The site considered here on S-adenosylmethionine decarboxylase proenzyme from Alphaproteobacteria poses a problem of mixed chemistry. Its strands display valines and phenylalanines among histidines and acidic groups, so a binder must cover greasy patches without burying polar atoms that have no partner.

Target sequence: MRVHTGLWRGTGAMENSNFAPLSDVVVDGPESEPGHEYLLHHQGGFFAGRHLLVDIWDGENLSNIDVIDAALRRGAEESGATLLHVHLHEFSENGGISGVAVLAESHISIHTWPEWGYAAVDLFMCGETDPMKGAEILREAFKPGRLEISDHYRGRIR

Starting design, a helical minibinder of 63 residues: MTEIEQAREELAEVMERAIDYLREHGRLNGFAVYNILQAFASAAPGGLPDDIRDRLLDRARRQ

Predicted starting complex, target first:
Amino acid sequence: MRVHTGLWRGTGAMENSNFAPLSDVVVDGPESEPGHEYLLHHQGGFFAGRHLLVDIWDGENLSNIDVIDAALRRGAEESGATLLHVHLHEFSENGGISGVAVLAESHISIHTWPEWGYAAVDLFMCGETDPMKGAEILREAFKPGRLEISDHYRGRIR
Amino acid sequence: MTEIEQAREELAEVMERAIDYLREHGRLNGFAVYNILQAFASAAPGGLPDDIRDRLLDRARRQ
Repeated sequence: MRVHTGLWRGTGAMENSNFAPLSDVVVDGPESEPGHEYLLHHQGGFFAGRHLLVDIWDGENLSNIDVIDAALRRGAEESGATLLHVHLHEFSENGGISGVAVLAESHISIHTWPEWGYAAVDLFMCGETDPMKGAEILREAFKPGRLEISDHYRGRIR
Repeated sequence: MTEIEQAREELAEVMERAIDYLREHGRLNGFAVYNILQAFASAAPGGLPDDIRDRLLDRARRQ
């Protein structure tokens, strides 16, 4: 068994921005200094993020913490996102693993049920990223018999 | 504390550190906080309890 540390990784250049709690913010988009590089253009609209919900069926490596860690790191990199931290927890009951790759203004999360051959993944990303490339890395890592993706553009900005 | 409760607490601490990190780098904004809450809800068993949501929002409001 290999030891996973989940260490913080540095980000690229940081931008100053105003902050507002979600309870006080209409979800029209981030209140930030960055220009269009944080907004997604899709079918005539501008969105804060793209959210892929990925169901992995008949998957392999779903209790292998090393493979999951590597897949999340590679998935973030291939999507063009900046990785800050990976946190994984292995549950003793079923060897299932849950966790998250925390990205600057994005995330990839995973929860596995090895006994069902099932994993639930979500990739929520903003800016000039491509979460579909991250989903392909997950497909390569887990070799599912069936992969289902729901693709959503969220946080429409007027 | 149960294994589930421990996993939740560990993840909440990770998210607090993410909030601190983003604040230190001038990247903490409403979308970043929304993203952190969504990441917790997706990764944690049982989603995002009200007490943890309020805790993370309080952390994000700190100057």

All structures and outcomes here are computed predictions, plausible but untested by experiment.

Initially, the binder's first helix runs past target H85, H87, H89 and F91, while its second meets target E105, H107, D122 and F124. Each round makes substitutions in the working design, the best binder so far, and is judged against it.

In round 1, V14→F + A43→S comes out behind in the prediction. Binder F14 keeps the valine's contacts with target H85 and H87 and also reaches V100 and V102. Binder S43 replaces packing against target G99 with a hydrogen bond to its backbone. The binder shifts, perhaps to accommodate the ring, so extra contacts need not mean a better fit.

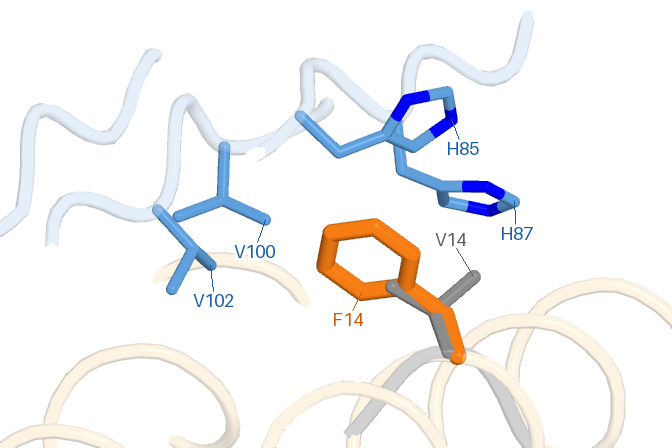
V14→F, with the old binder laid onto the new pose, the old side chain gray, the new one orange, and target H85, H87, V100 and V102 blue. Throughout, dashed lines are the polar contacts of just the one model drawn; the text counts only contacts that most of the models share.

Round 2 tries E10→D + M15→N, which scores far below the working design. Binder E10 had hydrogen-bonded to target H89, and binder M15 had covered target V100 and V102; the variant cannot be placed reliably. Aspartate may lack the reach, while polar asparagine is probably a poor partner for valines.

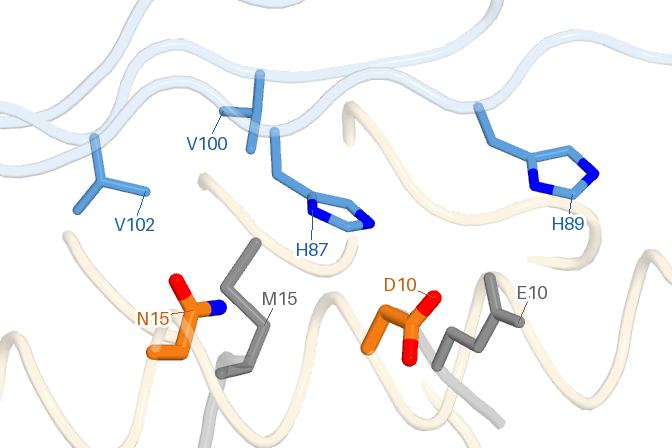
E10→D + M15→N near target H87, H89, V100 and V102.

In round 3, F31→I + N35→D + A39→V + A43→V underperforms in silico. Binder I31 loses the phenylalanine's packing, which included target A48, F124 and C126. Binder D35 still bonds to target H107 but no longer to the S106 backbone. Both valines touch the target, yet the binder moves and its E3 releases target F91 and S92. These losses plausibly outweigh the packing gained.

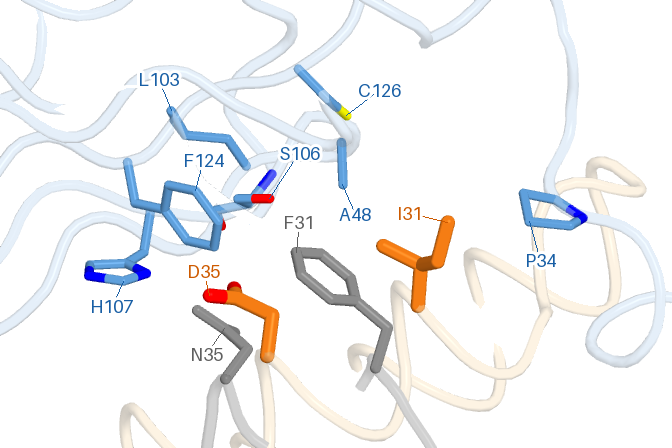
N35→D and F31→I among target A48, S106, H107, F124 and C126.

Round 4, L37→I + R61→L, scores about level with the working design, which stays unchanged. Binder position 37 has no stable target contact either way, and R61 had only grazed target S23. Both probably matter little to the interface, although a shift brings binder R17 and Y21 against target F19.

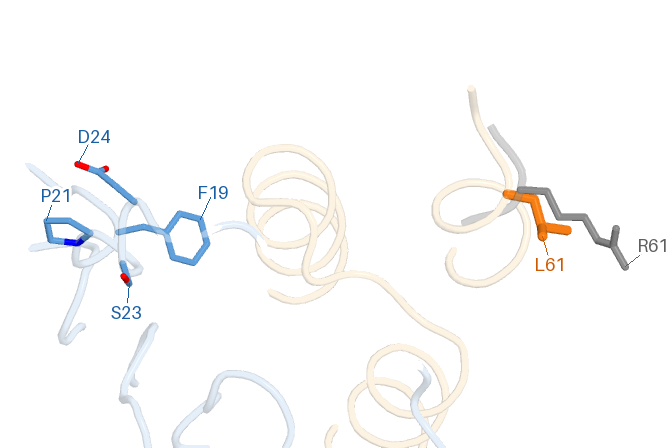
R61→L near target F19, P21, S23 and D24.

With Q6→Y + S42→G, round 5 comes out ahead in the prediction. Binder Y6 rests against target H89, where glutamine made no lasting contact, while binder G42 gives up the serine's hydrogen bond to target D122. In the adjusted pose, binder E3 gains a bond to target H89, and binder N35 one to the backbone of target H107. Aromatic packing may drive the gain, but neither substitution is tested alone. Both carry forward.

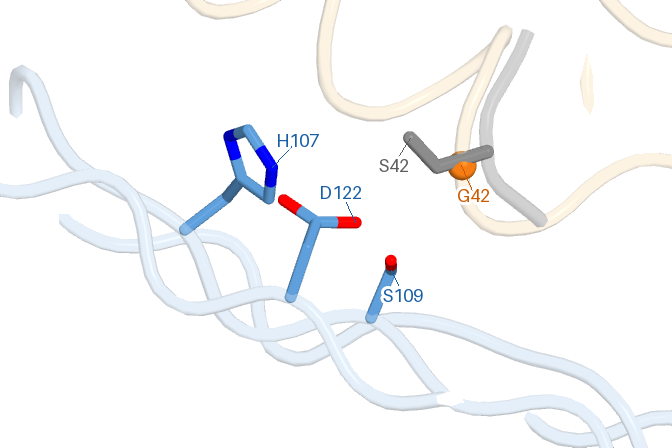
S42→G beside target H107, S109 and D122.

Round 6 brings A7→L + N35→S and scores below the new working design. Binder L7 meets target H89 and F91, just as alanine did. Binder S35 retains hydrogen bonds to target S106 and H107 but stops packing against E105 and S106, suggesting that serine fills this space less well.

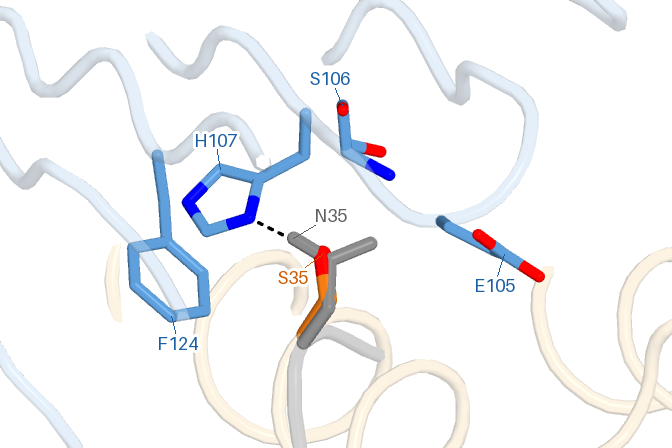
N35→S with target E105, S106, H107 and F124, the old binder laid onto the new pose.

E3→Q + A32→R, in round 7, falls far behind in the prediction. Binder E3 had bonded to target H89 and S92 and lain against F91, while binder A32 only brushed target E105. No dependable pose remains. The glutamate's charge may matter, or arginine may be too bulky for position 32.

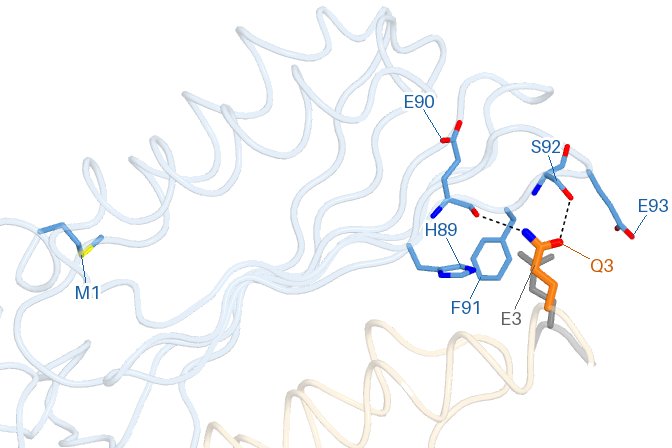
E3→Q near target H89, F91 and S92.

In round 8, R17→K + A18→P underperforms heavily in silico. Binder R17 had leaned on target W8, with binder A18 at the fringe of that contact, and the model now finds no convincing placement. Proline lacks the backbone hydrogen that a helix needs, so distortion of the first helix is a likely cause.

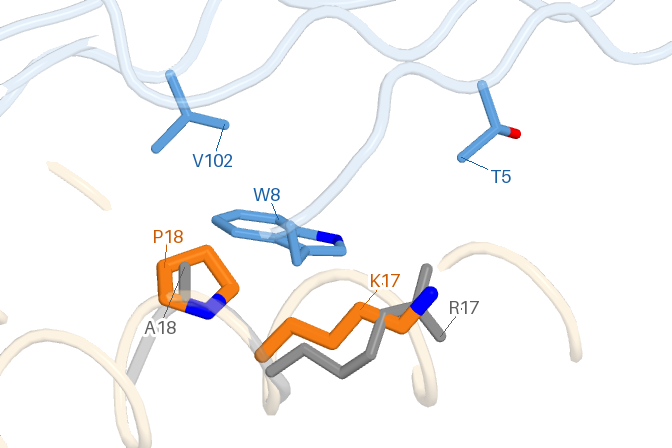
R17→K + A18→P laid onto the earlier pose, with target T5, W8 and V102.

Round 9 combines R8→Q + N35→H + F40→L + G42→S and outperforms the working design in silico. Binder H35 keeps the packing against target E105, S106 and F124, but trades hydrogen bonds with S106 and H107 for bonds to the backbone of A48 and E105. Its ring seems suited to a spot that offers both flat surface and polar partners. The restored binder S42 bonds to target H107 and D122, and through its own backbone to target H111. Binder positions 8 and 40 make no stable target contact before or after. Credit cannot be divided, and all four substitutions are kept.

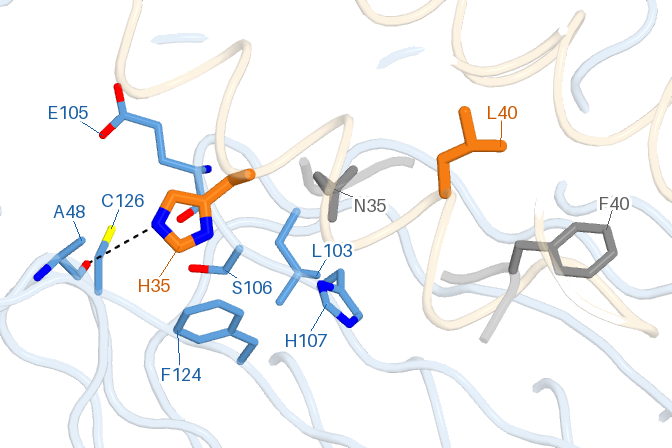
N35→H and F40→L with target A48, E105, S106, H107 and F124.

For round 10, E3→I + A7→S + R17→I + L22→F scores far below the working design. The complex is no longer modelled reliably. Isoleucine cannot reproduce binder E3's hydrogen bonds to target H89 and S92, and serine puts a hydroxyl where binder A7 sat against target H89 and F91. Either could contribute, as could the other two changes.

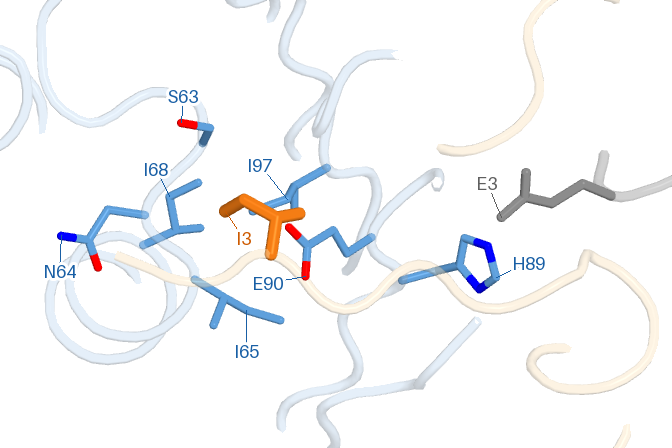
E3→I laid onto the earlier pose, with target residues including H89, E90 and I97.

In round 11, F31→V + S42→A comes out far behind in the prediction. Binder F31 had nestled among target Y38, A48, E105 and C126, a patch that valine only skims. Binder A42 keeps its backbone bond to target H111 but loses the bonds to H107 and D122. Since an earlier working design managed without that serine, the missing ring may be the larger cost.

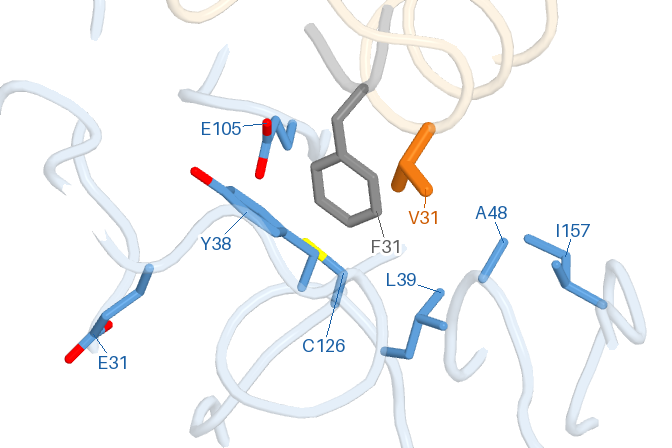
F31→V among target Y38, L39, A48, E105 and C126.

Round 12, R27→Q + A32→V, underperforms by a wide margin in silico. Binder Q27 loses the arginine's packing against target L22, and binder V32 merely brushes target A104 instead of E105. Removing a positive charge near an acidic loop might hurt, but these modest contact changes do not explain so large a drop.

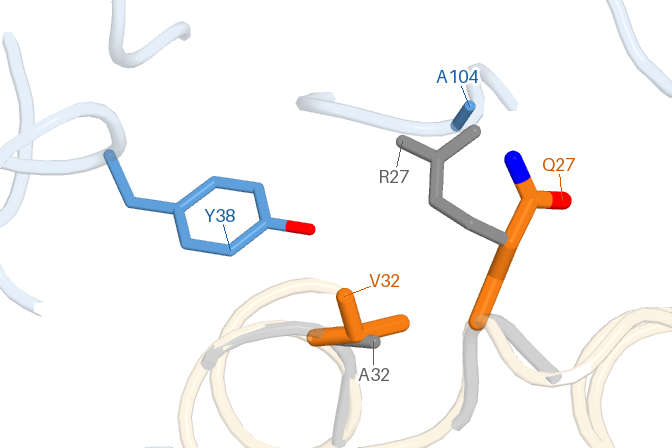
R27→Q + A32→V with target Y38 and A104, the old binder laid onto the new pose.

With E3→N + E10→R + A18→E + Y21→M, round 13 scores far below the working design. Binder E3 and E10 had both bonded to target H89, binder A18 and Y21 had met target F19, and the tyrosine also reached target L22 and L84. No trustworthy pose emerges, possibly because contacts are disturbed all along the first helix.

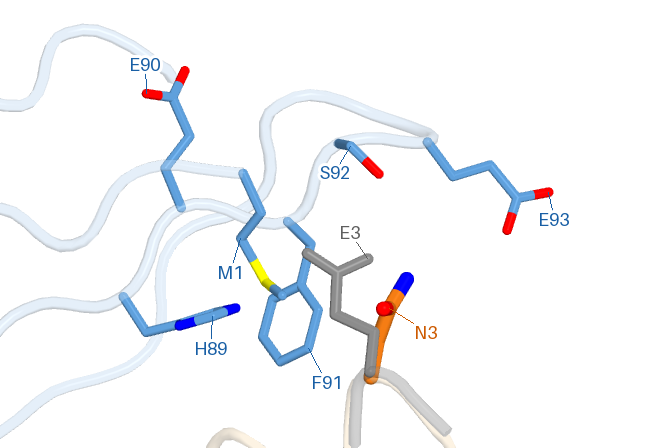
E3→N laid onto the earlier pose, with target M1, H89, F91 and S92.

Round 14 introduces R17→Y + E24→I + F31→M + A43→K and lands far behind in the prediction. The binder's placement becomes uncertain. Lysine puts a long, charged chain where binder A43 met target V100, and methionine replaces the rigid ring that lay against target Y38 and C126. Both are plausible liabilities, though neither is isolated.

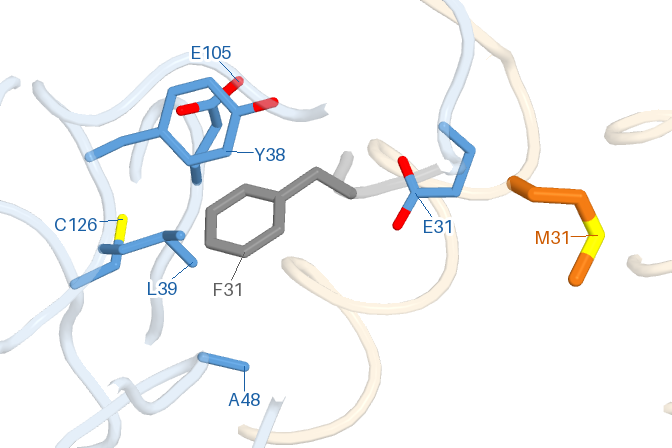
F31→M laid onto the earlier pose, with target Y38, A48, E105 and C126.

In round 15, Y6→F + E10→N + R17→E + F31→E strongly underperforms in silico. Binder F6 contacts target M1 and H89, and binder E17 still meets target W8. However, binder positions 3 and 10 both lose their hydrogen bonds to target H89, and binder E31 hardly engages the ring's former patch. A carboxylate probably suits that mostly nonpolar spot poorly, especially beside target E105.

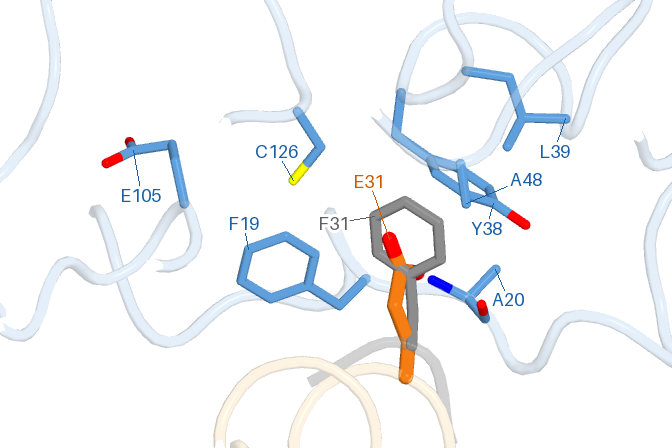
F31→E near target A20, Y38, A48, E105 and C126.

L22→I + N29→H + Y34→H + A43→V scores below the working design in round 16. Binder I22 settles against target L84 and A104, and binder V43 extends its contact from target V100 to S98 and G99. Binder H29 makes no lasting contact, and H34 loses the tyrosine's packing against target A48 and F124. The binder adopts a different pose, suggesting that the tyrosine or the small alanine helps set its orientation.

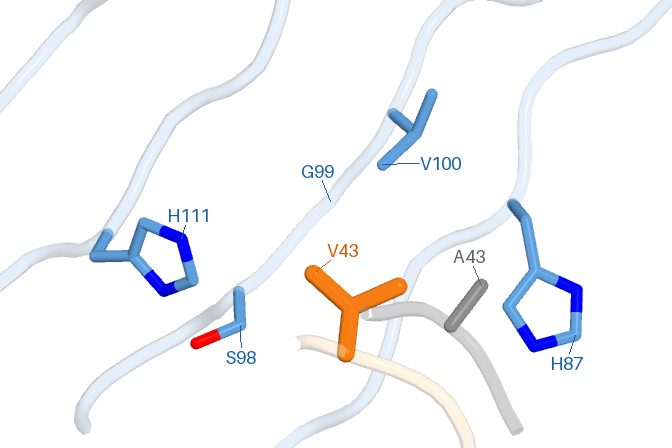
A43→V with target S98, G99 and V100, the old binder laid onto the new pose.

In round 17, L11→I + D51→E scores above the working design. Binder L11 had only grazed target H87 and V100, whereas I11 sits against target H87, and binder M15 regains contact with target V100. Position 51, in the binder's third helix, has no stable target contact with either side chain. Isoleucine's branching may therefore seat the first helix better, though an indirect effect of E51 is possible. Both are retained.

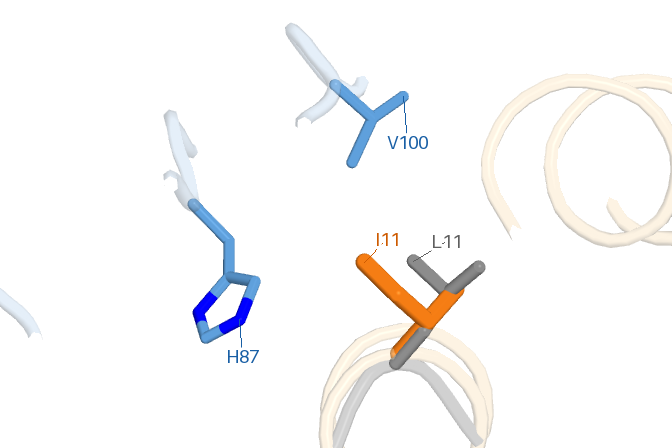
L11→I with target H87 and V100, the old binder laid onto the new pose.

Round 18 tests E10→P + R53→T, which comes out far behind in the prediction. Binder E10 had rested against target H87, while binder R53 had no regular target partner. The variant yields no reliable pose, most likely because proline disrupts a helix in the midst of its contacts.

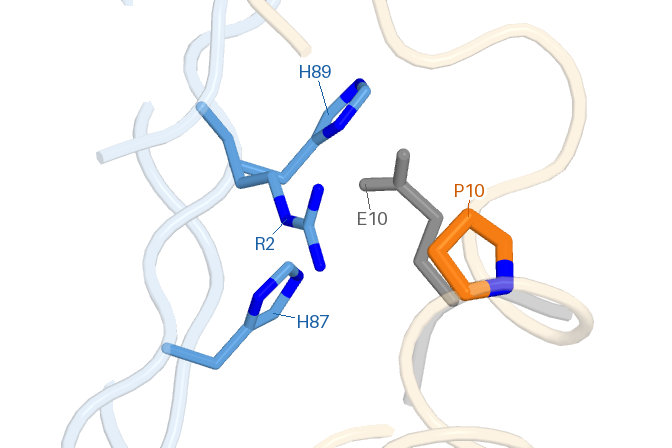
E10→P laid onto the earlier pose, with target R2, H87 and H89.

The best design overall is that of round 17, carrying Q6→Y + R8→Q + L11→I + N35→H + F40→L + D51→E, with serine back at position 42. It scores far above the start, and its interface is predicted with confidence.

Final sequence: MTEIEYAQEEIAEVMERAIDYLREHGRLNGFAVYHILQALASAAPGGLPDEIRDRLLDRARRQ

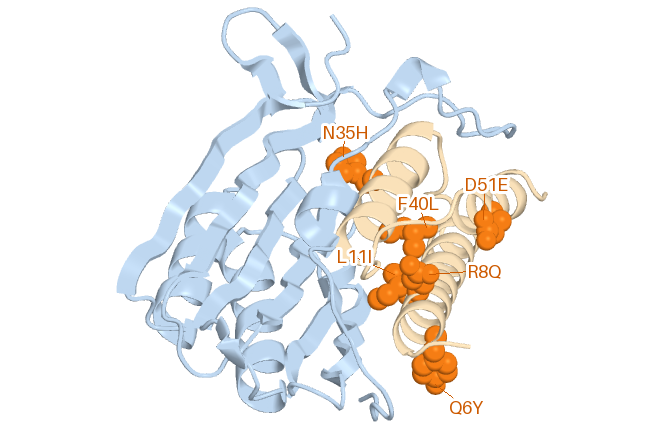
The final complex, with the target pale blue, the binder pale orange, and side chains that differ from the start as orange spheres.

The predictions favor a binder that pairs well-placed polar groups with closely fitted packing. On the first helix, they favor glutamates at 3 and 10 and an aromatic ring at 6, facing target H87, H89 and F91. Compact nonpolar residues at binder positions 7, 11 and 14 follow the same strand, while binder M15 covers target V100 and V102 and binder Y21 meets target L84. In the loop, binder R27 forms a salt bridge with target E105.

On the second helix, the favored residues are large aromatics at 31 and 34, around target Y38, A48, F124 and C126, and a histidine at 35 that both packs and bonds to the target backbone. Serine at 42 complements target H107 and D122, though glycine is tolerated in one context, and alanine suits 43, against target V100.

The predictions disfavor proline within the first helix, replacing binder E3, E10, R17 or F31, and enlarging binder A32 or A43. Because every substitution is tested alongside others, these are recurring patterns rather than isolated effects.